Client: The target is inaD-like protein from Laurasiatheria, possibly just one domain of it, and the binder is a nanobody.

Target sequence: MGPRTVEIIREPSDALGISIAGGKGSPLGDIPIFIAMIQASGVAARTQKLKVGDRIVSINGQPLDGLSHADVVNLLKNAYGRIILQVP

Starting nanobody: QVQLVESGGGLVQAGGSLRLSCAASGSTFPFDLMGWYRQAPGKQRDFLAVIHLGGNAVYADSVKGRFTISRDNAKNTAYLQMNSLKVEDTAVYYCAAAYLGPNSKAYWGQGTQVTVSS

Predicted starting complex, target first:
């Protein structure tokens, strides 16, 4: 399955509604960043284009390779407006 | 308290198959994540696969297509089916598990030896 791009529109009052696992400093070590949970009430769920287990390789063009778990959490927490995820 | 015990390792000929099991005890709730890793002598521990409580899995590119992770949540057990084994798959295989959350920690098994002969 080839790479795909998922677009999420997040207004200031929206919750994104995803949790990730992996990345440097995570409990299971430096493993790929992937979606570990999708909250039904969040804007990510409304796209219907994401699932638990999807790897994320970039957010708005920022590659995630080499980033810590915390860095990626902060990128997602602070992302608003048009959010573009690359999923391989 | 929490213990992970790997089993199913051993000696196998190249091209053969093995199925590893990892049984967790000391916890009544299934782990959010269970995974398999391996370490060959003189090398760093390699990630192989991880499976979420809901059944979705993520694999390292090096084993995609040959290895399959699965789990039985009722038994709190993860499995690694290894097919088309190669000599370079020789390593100690470790099971790991974690809950998701801010204070989560990983639990690790003691490992099981897999030796692939030509």
């Amino acid at each position: 399955m080839g790479p795909r791009t998922v677009e999420i529109i997040r207004e200031p009052s929206d919750a994104l509604g995803i949790s990730i696992a992996g990345g440097k400093g995570s409990p299971l070590g430096d493993i790929p960043i992937f979606i570990a949970m999708i909250q039904a009430s969040g804007v990510a769920a409304r796209t219907q284009k994401l699932k638990v287990g999807d790897r994320i390789v970039s957010i708005n063009g920022q590659p995630l390779d080499g980033l810590s778990h915390a860095d990626v959490v902060n990128l997602l927490k602070n992302a608003y407006g048009r959010i573009i995820l690359q999923v391989p | 308290q929490v213990q992970l015990v790997e089993s199913g390792g051993g000696l196998v000929q190249a091209g053969g198959s093995l199925r590893l099991s990892c049984a967790a005890s000391g916890s009544t709730f299934p782990f959010d994540l269970m995974g398999w890793y391996r370490q060959a002598p003189g090398k760093q521990r390699d990630f192989l696969a991880v499976i979420h409580l809901g059944g979705n899995a993520v694999y390292a590119d090096s084993v995609k297509g040959r290895f399959t992770i699965s789990r039985d949540n009722a038994k709190n057990t993860a499995y690694l089916q290894m097919n088309s084994l190669k000599v370079e798959d020789t390593a100690v295989y470790y099971c790991a598990a974690a809950y998701l959350g801010p204070n989560s920690k990983a639990y690790w098994g003691q490992g099981t030896q897999v030796t692939v002969s030509s």

How does the starting design sit?

Consultant: Every structure and outcome here is a computed prediction, with no laboratory measurement behind it. Numbering runs sequentially along each chain, without an antibody scheme.

The target's loop residue Leu28 is surrounded by the binder's Leu33 in CDR1, Tyr37 in the framework and Ala98 in CDR3, with Tyr37 hydrogen-bonding to its backbone. The binder's Phe47 covers target Ile31 and Pro32, while its Leu33, Val50 and Val58 meet Phe34 on a target strand. From CDR2, His52 and Asn56 hydrogen-bond to the backbones of target Ala36 and Val52, respectively. From CDR3, Leu100 rests on target Ala36, and Ala106 on target Pro27.

This design is our first reference. Each candidate carries mutations in the binder and replaces the reference only if favored over it.

Client: What happens with Val50Trp and Ala98Leu?

Consultant: The calculation strongly disfavors the pair. In the reference, binder Val50 lies against target Phe34 and binder Ala98 against target Leu28, but the candidate has no reliable placement. Tryptophan may be too bulky beside Phe34, though the two mutations cannot be judged separately here.

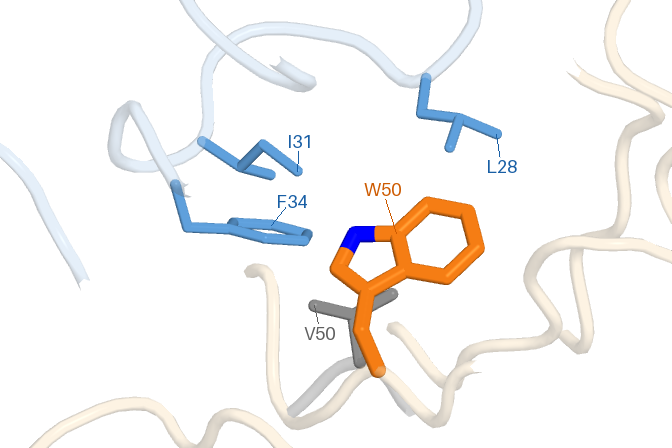
Val50Trp near target Leu28, Ile31 and Phe34, with the old side chain gray, the new one orange and target residues blue. In every panel, a dashed line is a polar contact in that particular model; the text follows the consensus of the predictions, so the two can differ.

Client: And Leu100Gln with Ser104Tyr, both in CDR3?

Consultant: That candidate is disfavored, and its position on the target is uncertain. The binder's Leu100 offers a nonpolar surface to target Ala36, while its Ser104 only grazes target Pro27. Polar glutamine may suit the alanine less well, or tyrosine may be hard to accommodate.

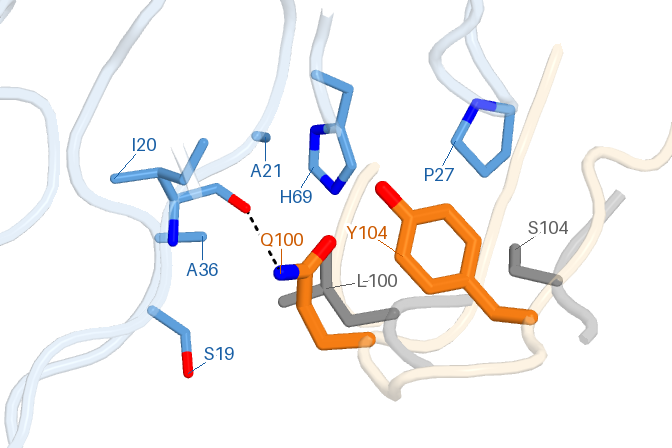
Leu100Gln and Ser104Tyr, with target residues including Pro27, Ala36 and His69.

Client: What about Lys105Arg?

Consultant: The calculation is indifferent, so the reference stays. Either side chain at this CDR3 position just brushes target Pro27. Swapping one positive charge for another at the edge of the interface apparently changes little.

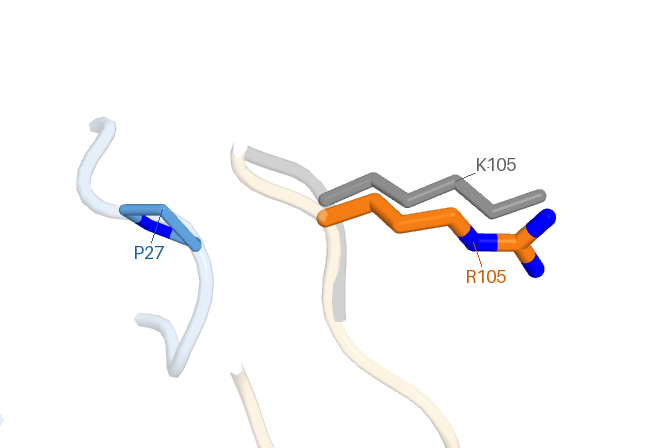
Lys105Arg beside target Pro27.

Client: How do Ala97Ile and Ser104Asp fare?

Consultant: They are disfavored together. The original CDR3 residues make only glancing contact, Ala97 with target Leu28 and Ser104 with target Pro27, and the candidate yields no dependable pose. Added bulk or the new negative charge could be responsible; the contacts do not say which.

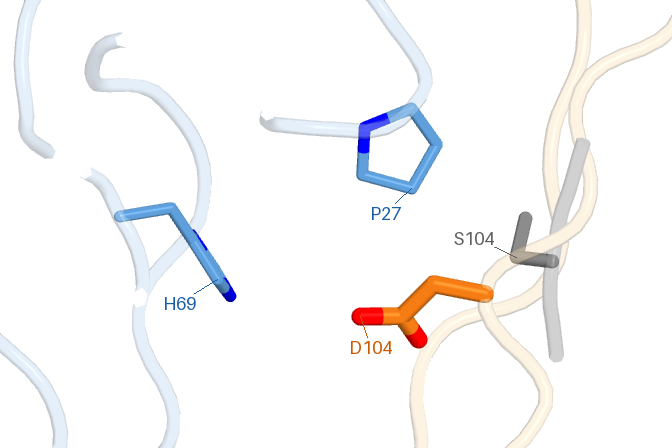
Ser104Asp with target Pro27 and His69.

Client: What does Ala98Gly do by itself?

Consultant: It is disfavored by the calculation. The methyl group of binder Ala98 sits against target Leu28, and without it no trustworthy pose emerges. Glycine both removes that nonpolar contact and loosens the backbone, so I infer that this position benefits from having a side chain.

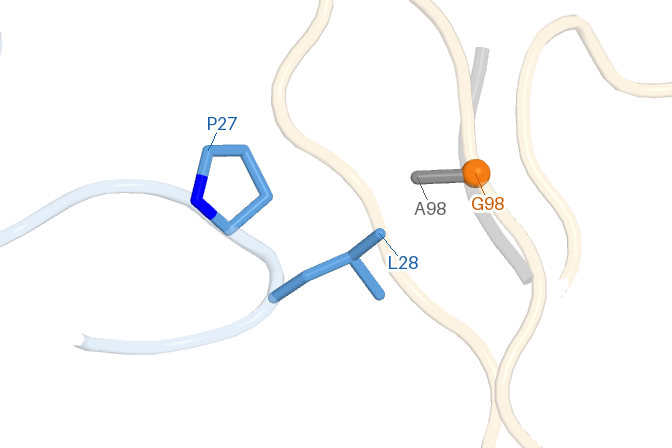
Ala98Gly near target Pro27 and Leu28, with the variant laid onto the earlier design's pose.

Client: Suppose we combine Asn56Ser and Ser104Asn.

Consultant: The result is neither favored nor disfavored. Binder Ser56 keeps the hydrogen bond to the backbone of target Val52 but gives up asparagine's packing against that residue. Binder Asn104 skims target Pro27 just as serine does. These small polar exchanges seem tolerated, and neither is kept.

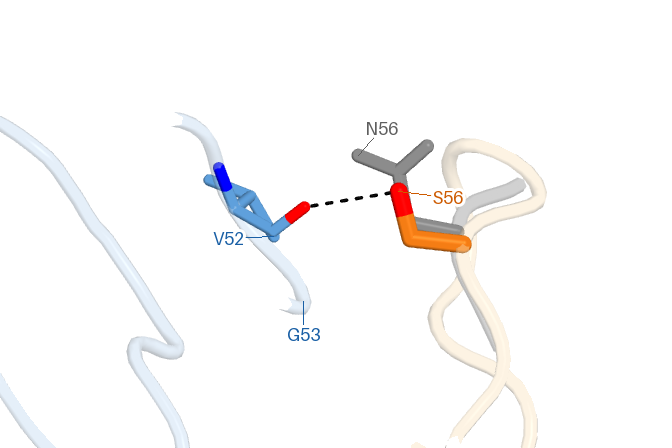
Asn56Ser beside target Val52 and Gly53.

Client: What of Asn56Glu, Ala98Glu and Tyr99His?

Consultant: The calculation favors this candidate, and all three mutations enter the reference. Binder Glu98 reaches target Pro27 as well as Leu28, plausibly using the nonpolar stretch of its longer side chain. Binder Glu56 still leans on target Val52 but loses the backbone hydrogen bond, and binder Leu100 eases off target Ala36. Neither tyrosine nor histidine at binder position 99 makes steady contact. Wider coverage of the target loop may help, but no single mutation can take the credit.

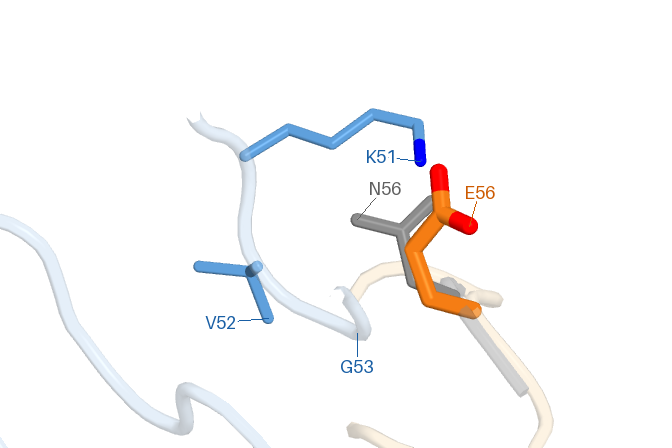
Asn56Glu with target Lys51, Val52 and Gly53.

Client: How does Tyr59Leu, in CDR2, compare with that reference?

Consultant: It comes out disfavored. Binder Tyr59 lightly touches target Arg55, whereas leucine has no lasting contact. A salt bridge appears between binder Asp61 and target Arg55, yet the candidate still falls behind. The contacts do not explain this well; perhaps the tyrosine supports the nanobody's own structure.

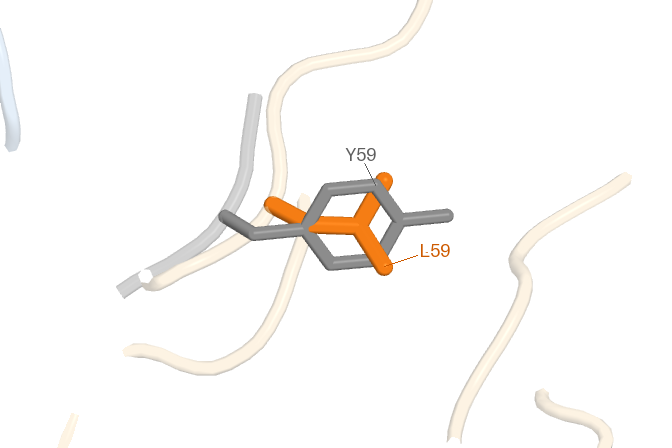
Tyr59Leu, with no target residue close enough to be drawn.

Client: And Val50Tyr together with Ala97Met?

Consultant: This pair is strongly disfavored, with no credible pose. It enlarges both binder Val50, which meets target Phe34, and binder Ala97, at the fringe of target Leu28. A second setback involving an aromatic ring at position 50 suggests limited room there, though methionine may contribute.

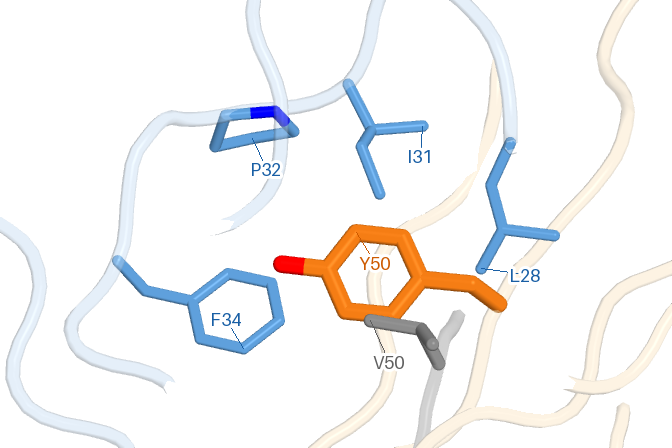
Val50Tyr among target Leu28, Ile31, Pro32 and Phe34.

Client: What comes of His52Met and Glu98Leu?

Consultant: They are favored by the calculation, and both join the reference. Binder Met52 gives up histidine's hydrogen bond to the backbone of target Ala36 and instead lies across target Phe34, Ala36 and Val52, a nonpolar patch that plausibly suits it. Binder Leu98 covers target Pro27 and Leu28, as glutamate does. Elsewhere, the backbone of binder Tyr59 gains a hydrogen bond to target Arg55, while binder Leu33 loses its packing on target Phe34.

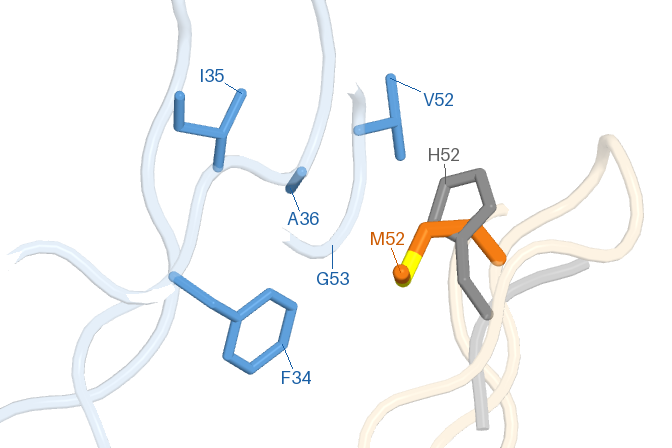
His52Met with target Phe34, Ile35, Ala36, Val52 and Gly53.

Client: Take Leu33Tyr, Val58Leu and Leu100Gly.

Consultant: The calculation strongly disfavors that combination and cannot place it with confidence. In the reference, binder Leu33 contacts target Leu28, binder Val58 contacts target Phe34 and Gly53, and binder Leu100 grazes target Ala36 and Met37. Enlarging two fitted side chains could crowd the interface, and glycine could slacken CDR3, but their effects are entangled.

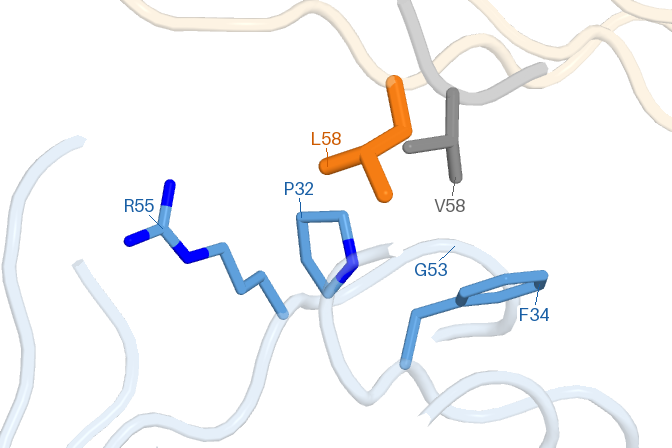
Val58Leu near target Pro32, Phe34, Gly53 and Arg55.

Client: How about Tyr59Phe, Leu98Gly and Ser104Gly?

Consultant: These are strongly disfavored. Binder Gly98 loses target Pro27 and scarcely reaches Leu28, and binder Phe59 lacks the backbone hydrogen bond to target Arg55. Binder position 104 remains marginal. New packing of binder Leu33 on target Phe34, and of binder Ala106 on target Leu28, does not make up the difference. Given Ala98Gly, the missing side chain at 98 is a likely contributor.

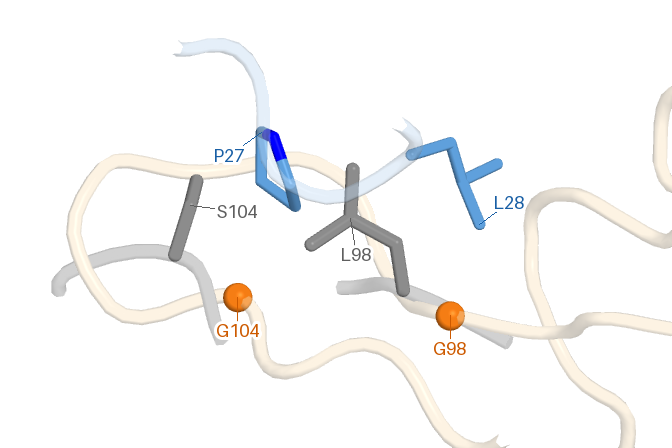
Leu98Gly and Ser104Gly with target Pro27 and Leu28.

Client: What is the prediction for Val50Ile and Glu56Pro?

Consultant: The candidate is disfavored. Binder Ile50 keeps target Phe34 and adds target Leu28, while binder Pro56 still rests on target Val52, so lost contacts are not the explanation. Proline might constrain the CDR2 backbone awkwardly, or even isoleucine's extra carbon might be too much.

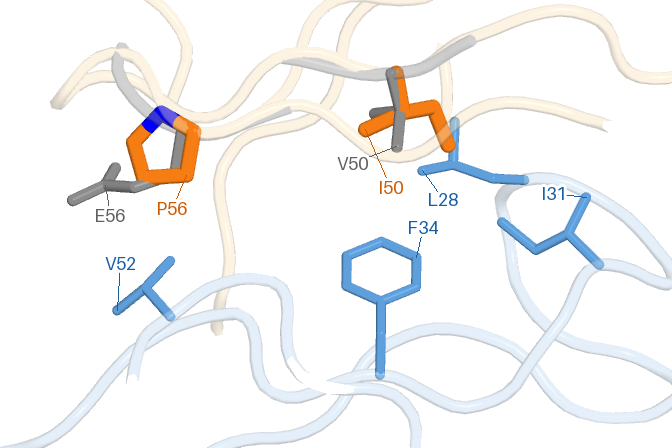
Val50Ile and Glu56Pro with target Leu28, Ile31, Phe34 and Val52.

Client: And returning to glutamate with Leu98Glu?

Consultant: The calculation has no preference, so leucine stays. Both side chains cover target Pro27 and Leu28, and this candidate adds packing between binder Tyr37 and target Leu28. Charge seems to matter little here. The tie also suggests that His52Met supplies the earlier gain made alongside Glu98Leu.

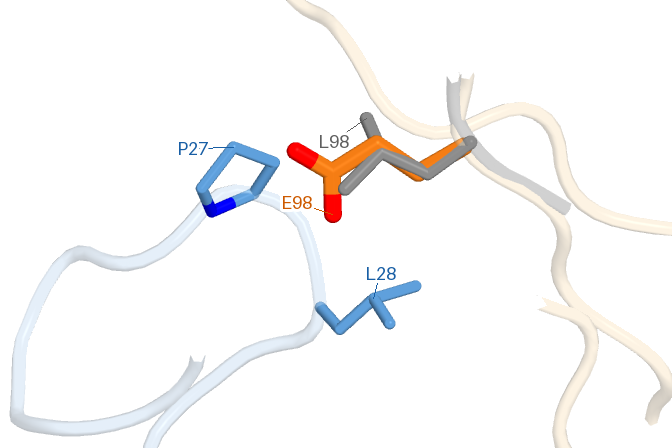
Leu98Glu beside target Pro27 and Leu28.

Client: What does Met52Trp do?

Consultant: It is strongly disfavored by the calculation. Binder Met52 fits against target Phe34, Ala36 and Val52, whereas tryptophan leaves the complex without a reliable arrangement. Its large, rigid ring system probably cannot fit where a flexible chain does, however nonpolar the surroundings.

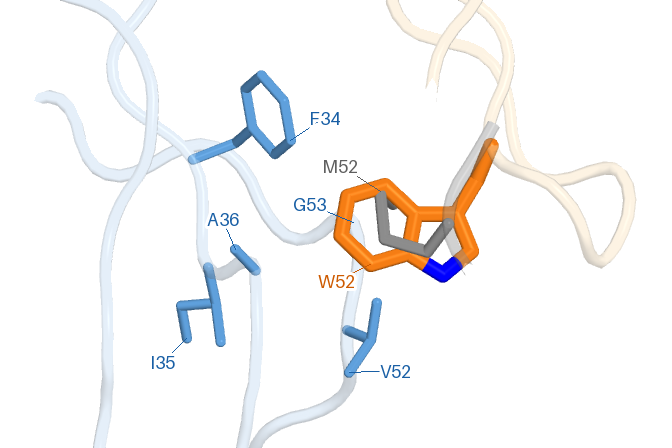
Met52Trp with target Phe34, Ile35, Ala36, Val52 and Gly53.

Client: Consider Tyr59Leu, Leu98Met and Ser104Tyr.

Consultant: The calculation comes down strongly against them. Binder Met98 holds target Leu28 but loses Pro27, and binder Leu59 preserves the backbone hydrogen bond to target Arg55. Binder Tyr104 settles against target Pro27 and His69, hydrogen-bonding to the histidine, and binder Trp108 meets target Leu28. These added contacts give no hint of the outcome. Tyr59Leu is disfavored alone and may account for part of it.

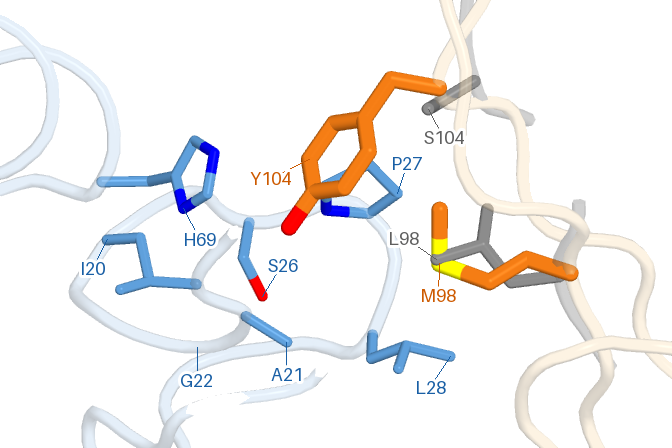
Ser104Tyr and Leu98Met, with target residues including Pro27, Leu28 and His69.

Client: What about Ser104Arg alone?

Consultant: It is level with the reference and is not adopted. Arginine extends beyond serine's light touch, packing against target Pro27 and hydrogen-bonding to the backbone of target Ile20. Meanwhile, binder Tyr59 loses its hydrogen bond to target Arg55. The changes may cancel, or neither may matter much.

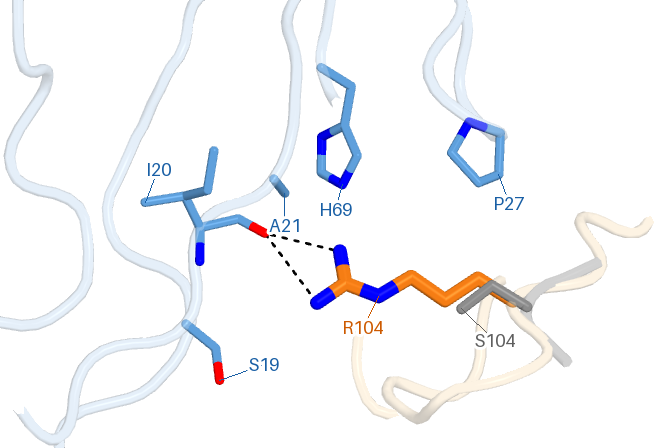
Ser104Arg with target Ser19, Ile20, Ala21, Pro27 and His69.

Client: And Met52Ala?

Consultant: The calculation favors it, and it becomes the reference. Binder Ala52 makes only faint contact with target Ala36 and Val52, but binder Leu33 now lies against target Phe34 and Ala36. I infer that the smaller residue lets Leu33 settle onto the strand. That fits the whole series at this position: rigid histidine trails flexible methionine, tryptophan fares badly, and alanine leaves the most room.

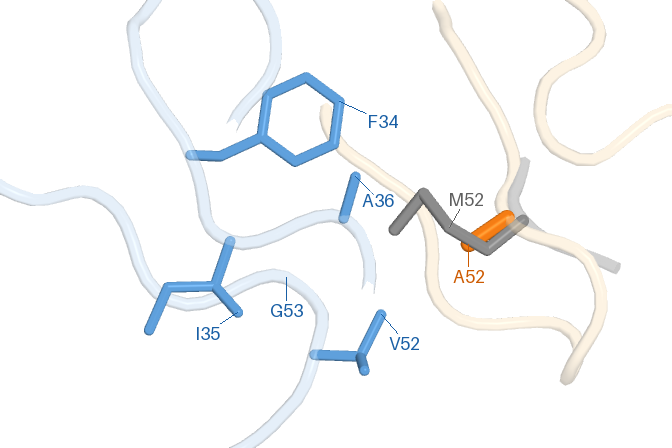
Met52Ala near target Phe34, Ile35, Ala36, Val52 and Gly53.

Client: How do Leu98Ile, Leu100Phe and Ser104Lys perform?

Consultant: Together they are disfavored. Binder Ile98 keeps target Pro27 and Leu28, and binder Phe100 keeps the packing that leucine now has on target Ala36 and Met37. Binder Lys104 lies against target Pro27 and hydrogen-bonds to target His69. The binder's Ala106 and Trp108 also gain target Pro27 and Leu28, respectively. The contacts leave the decline unexplained, though the altered side-chain shapes might strain CDR3.

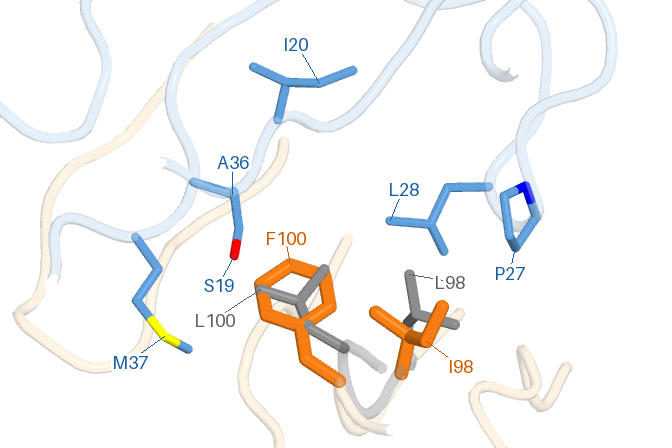
Leu100Phe and Leu98Ile, with target residues including Pro27, Leu28, Ala36 and Met37.

Client: Which design is best overall?

Consultant: The reference established by Met52Ala. Relative to the start, it carries His52Ala, Asn56Glu, Ala98Leu and Tyr99His. The calculation strongly favors it over the starting design and is confident of its interface, though real binding remains unknown.

Final nanobody: QVQLVESGGGLVQAGGSLRLSCAASGSTFPFDLMGWYRQAPGKQRDFLAVIALGGEAVYADSVKGRFTISRDNAKNTAYLQMNSLKVEDTAVYYCAALHLGPNSKAYWGQGTQVTVSS

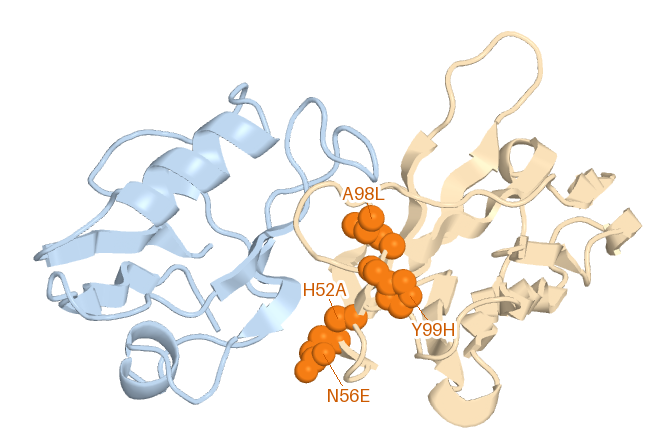
The whole final complex, with the target pale blue, the binder pale orange and side chains that differ from the start as orange spheres.

Client: So what does this target want from a binder?

Consultant: The predictions favor a close, mostly nonpolar fit around target Pro27, Leu28 and Phe34. Binder position 98 needs a side chain, and leucine and glutamate, both reaching Pro27 and Leu28, serve equally well. The binder's Leu33, Val50 and Val58 cover target Phe34, and a small residue at binder position 52 appears to make room for Leu33.

Around that center, the favored design keeps binder Phe47 on target Ile31 and Pro32, binder Leu100 on target Ala36 and Met37, and binder Glu56 on target Val52. Binder Tyr37 hydrogen-bonds to the backbone of target Leu28, and the backbone of binder Tyr59 to target Arg55.

In the binder, the predictions argue against tryptophan at 52, glycine at 98 and leucine at 59. Larger residues at 33, 50, 58 and 97 also look risky, although that evidence comes only from combined mutations. Extra contacts from position 104 bring no predicted gain, so the fit at the center appears to matter more than additions at the rim.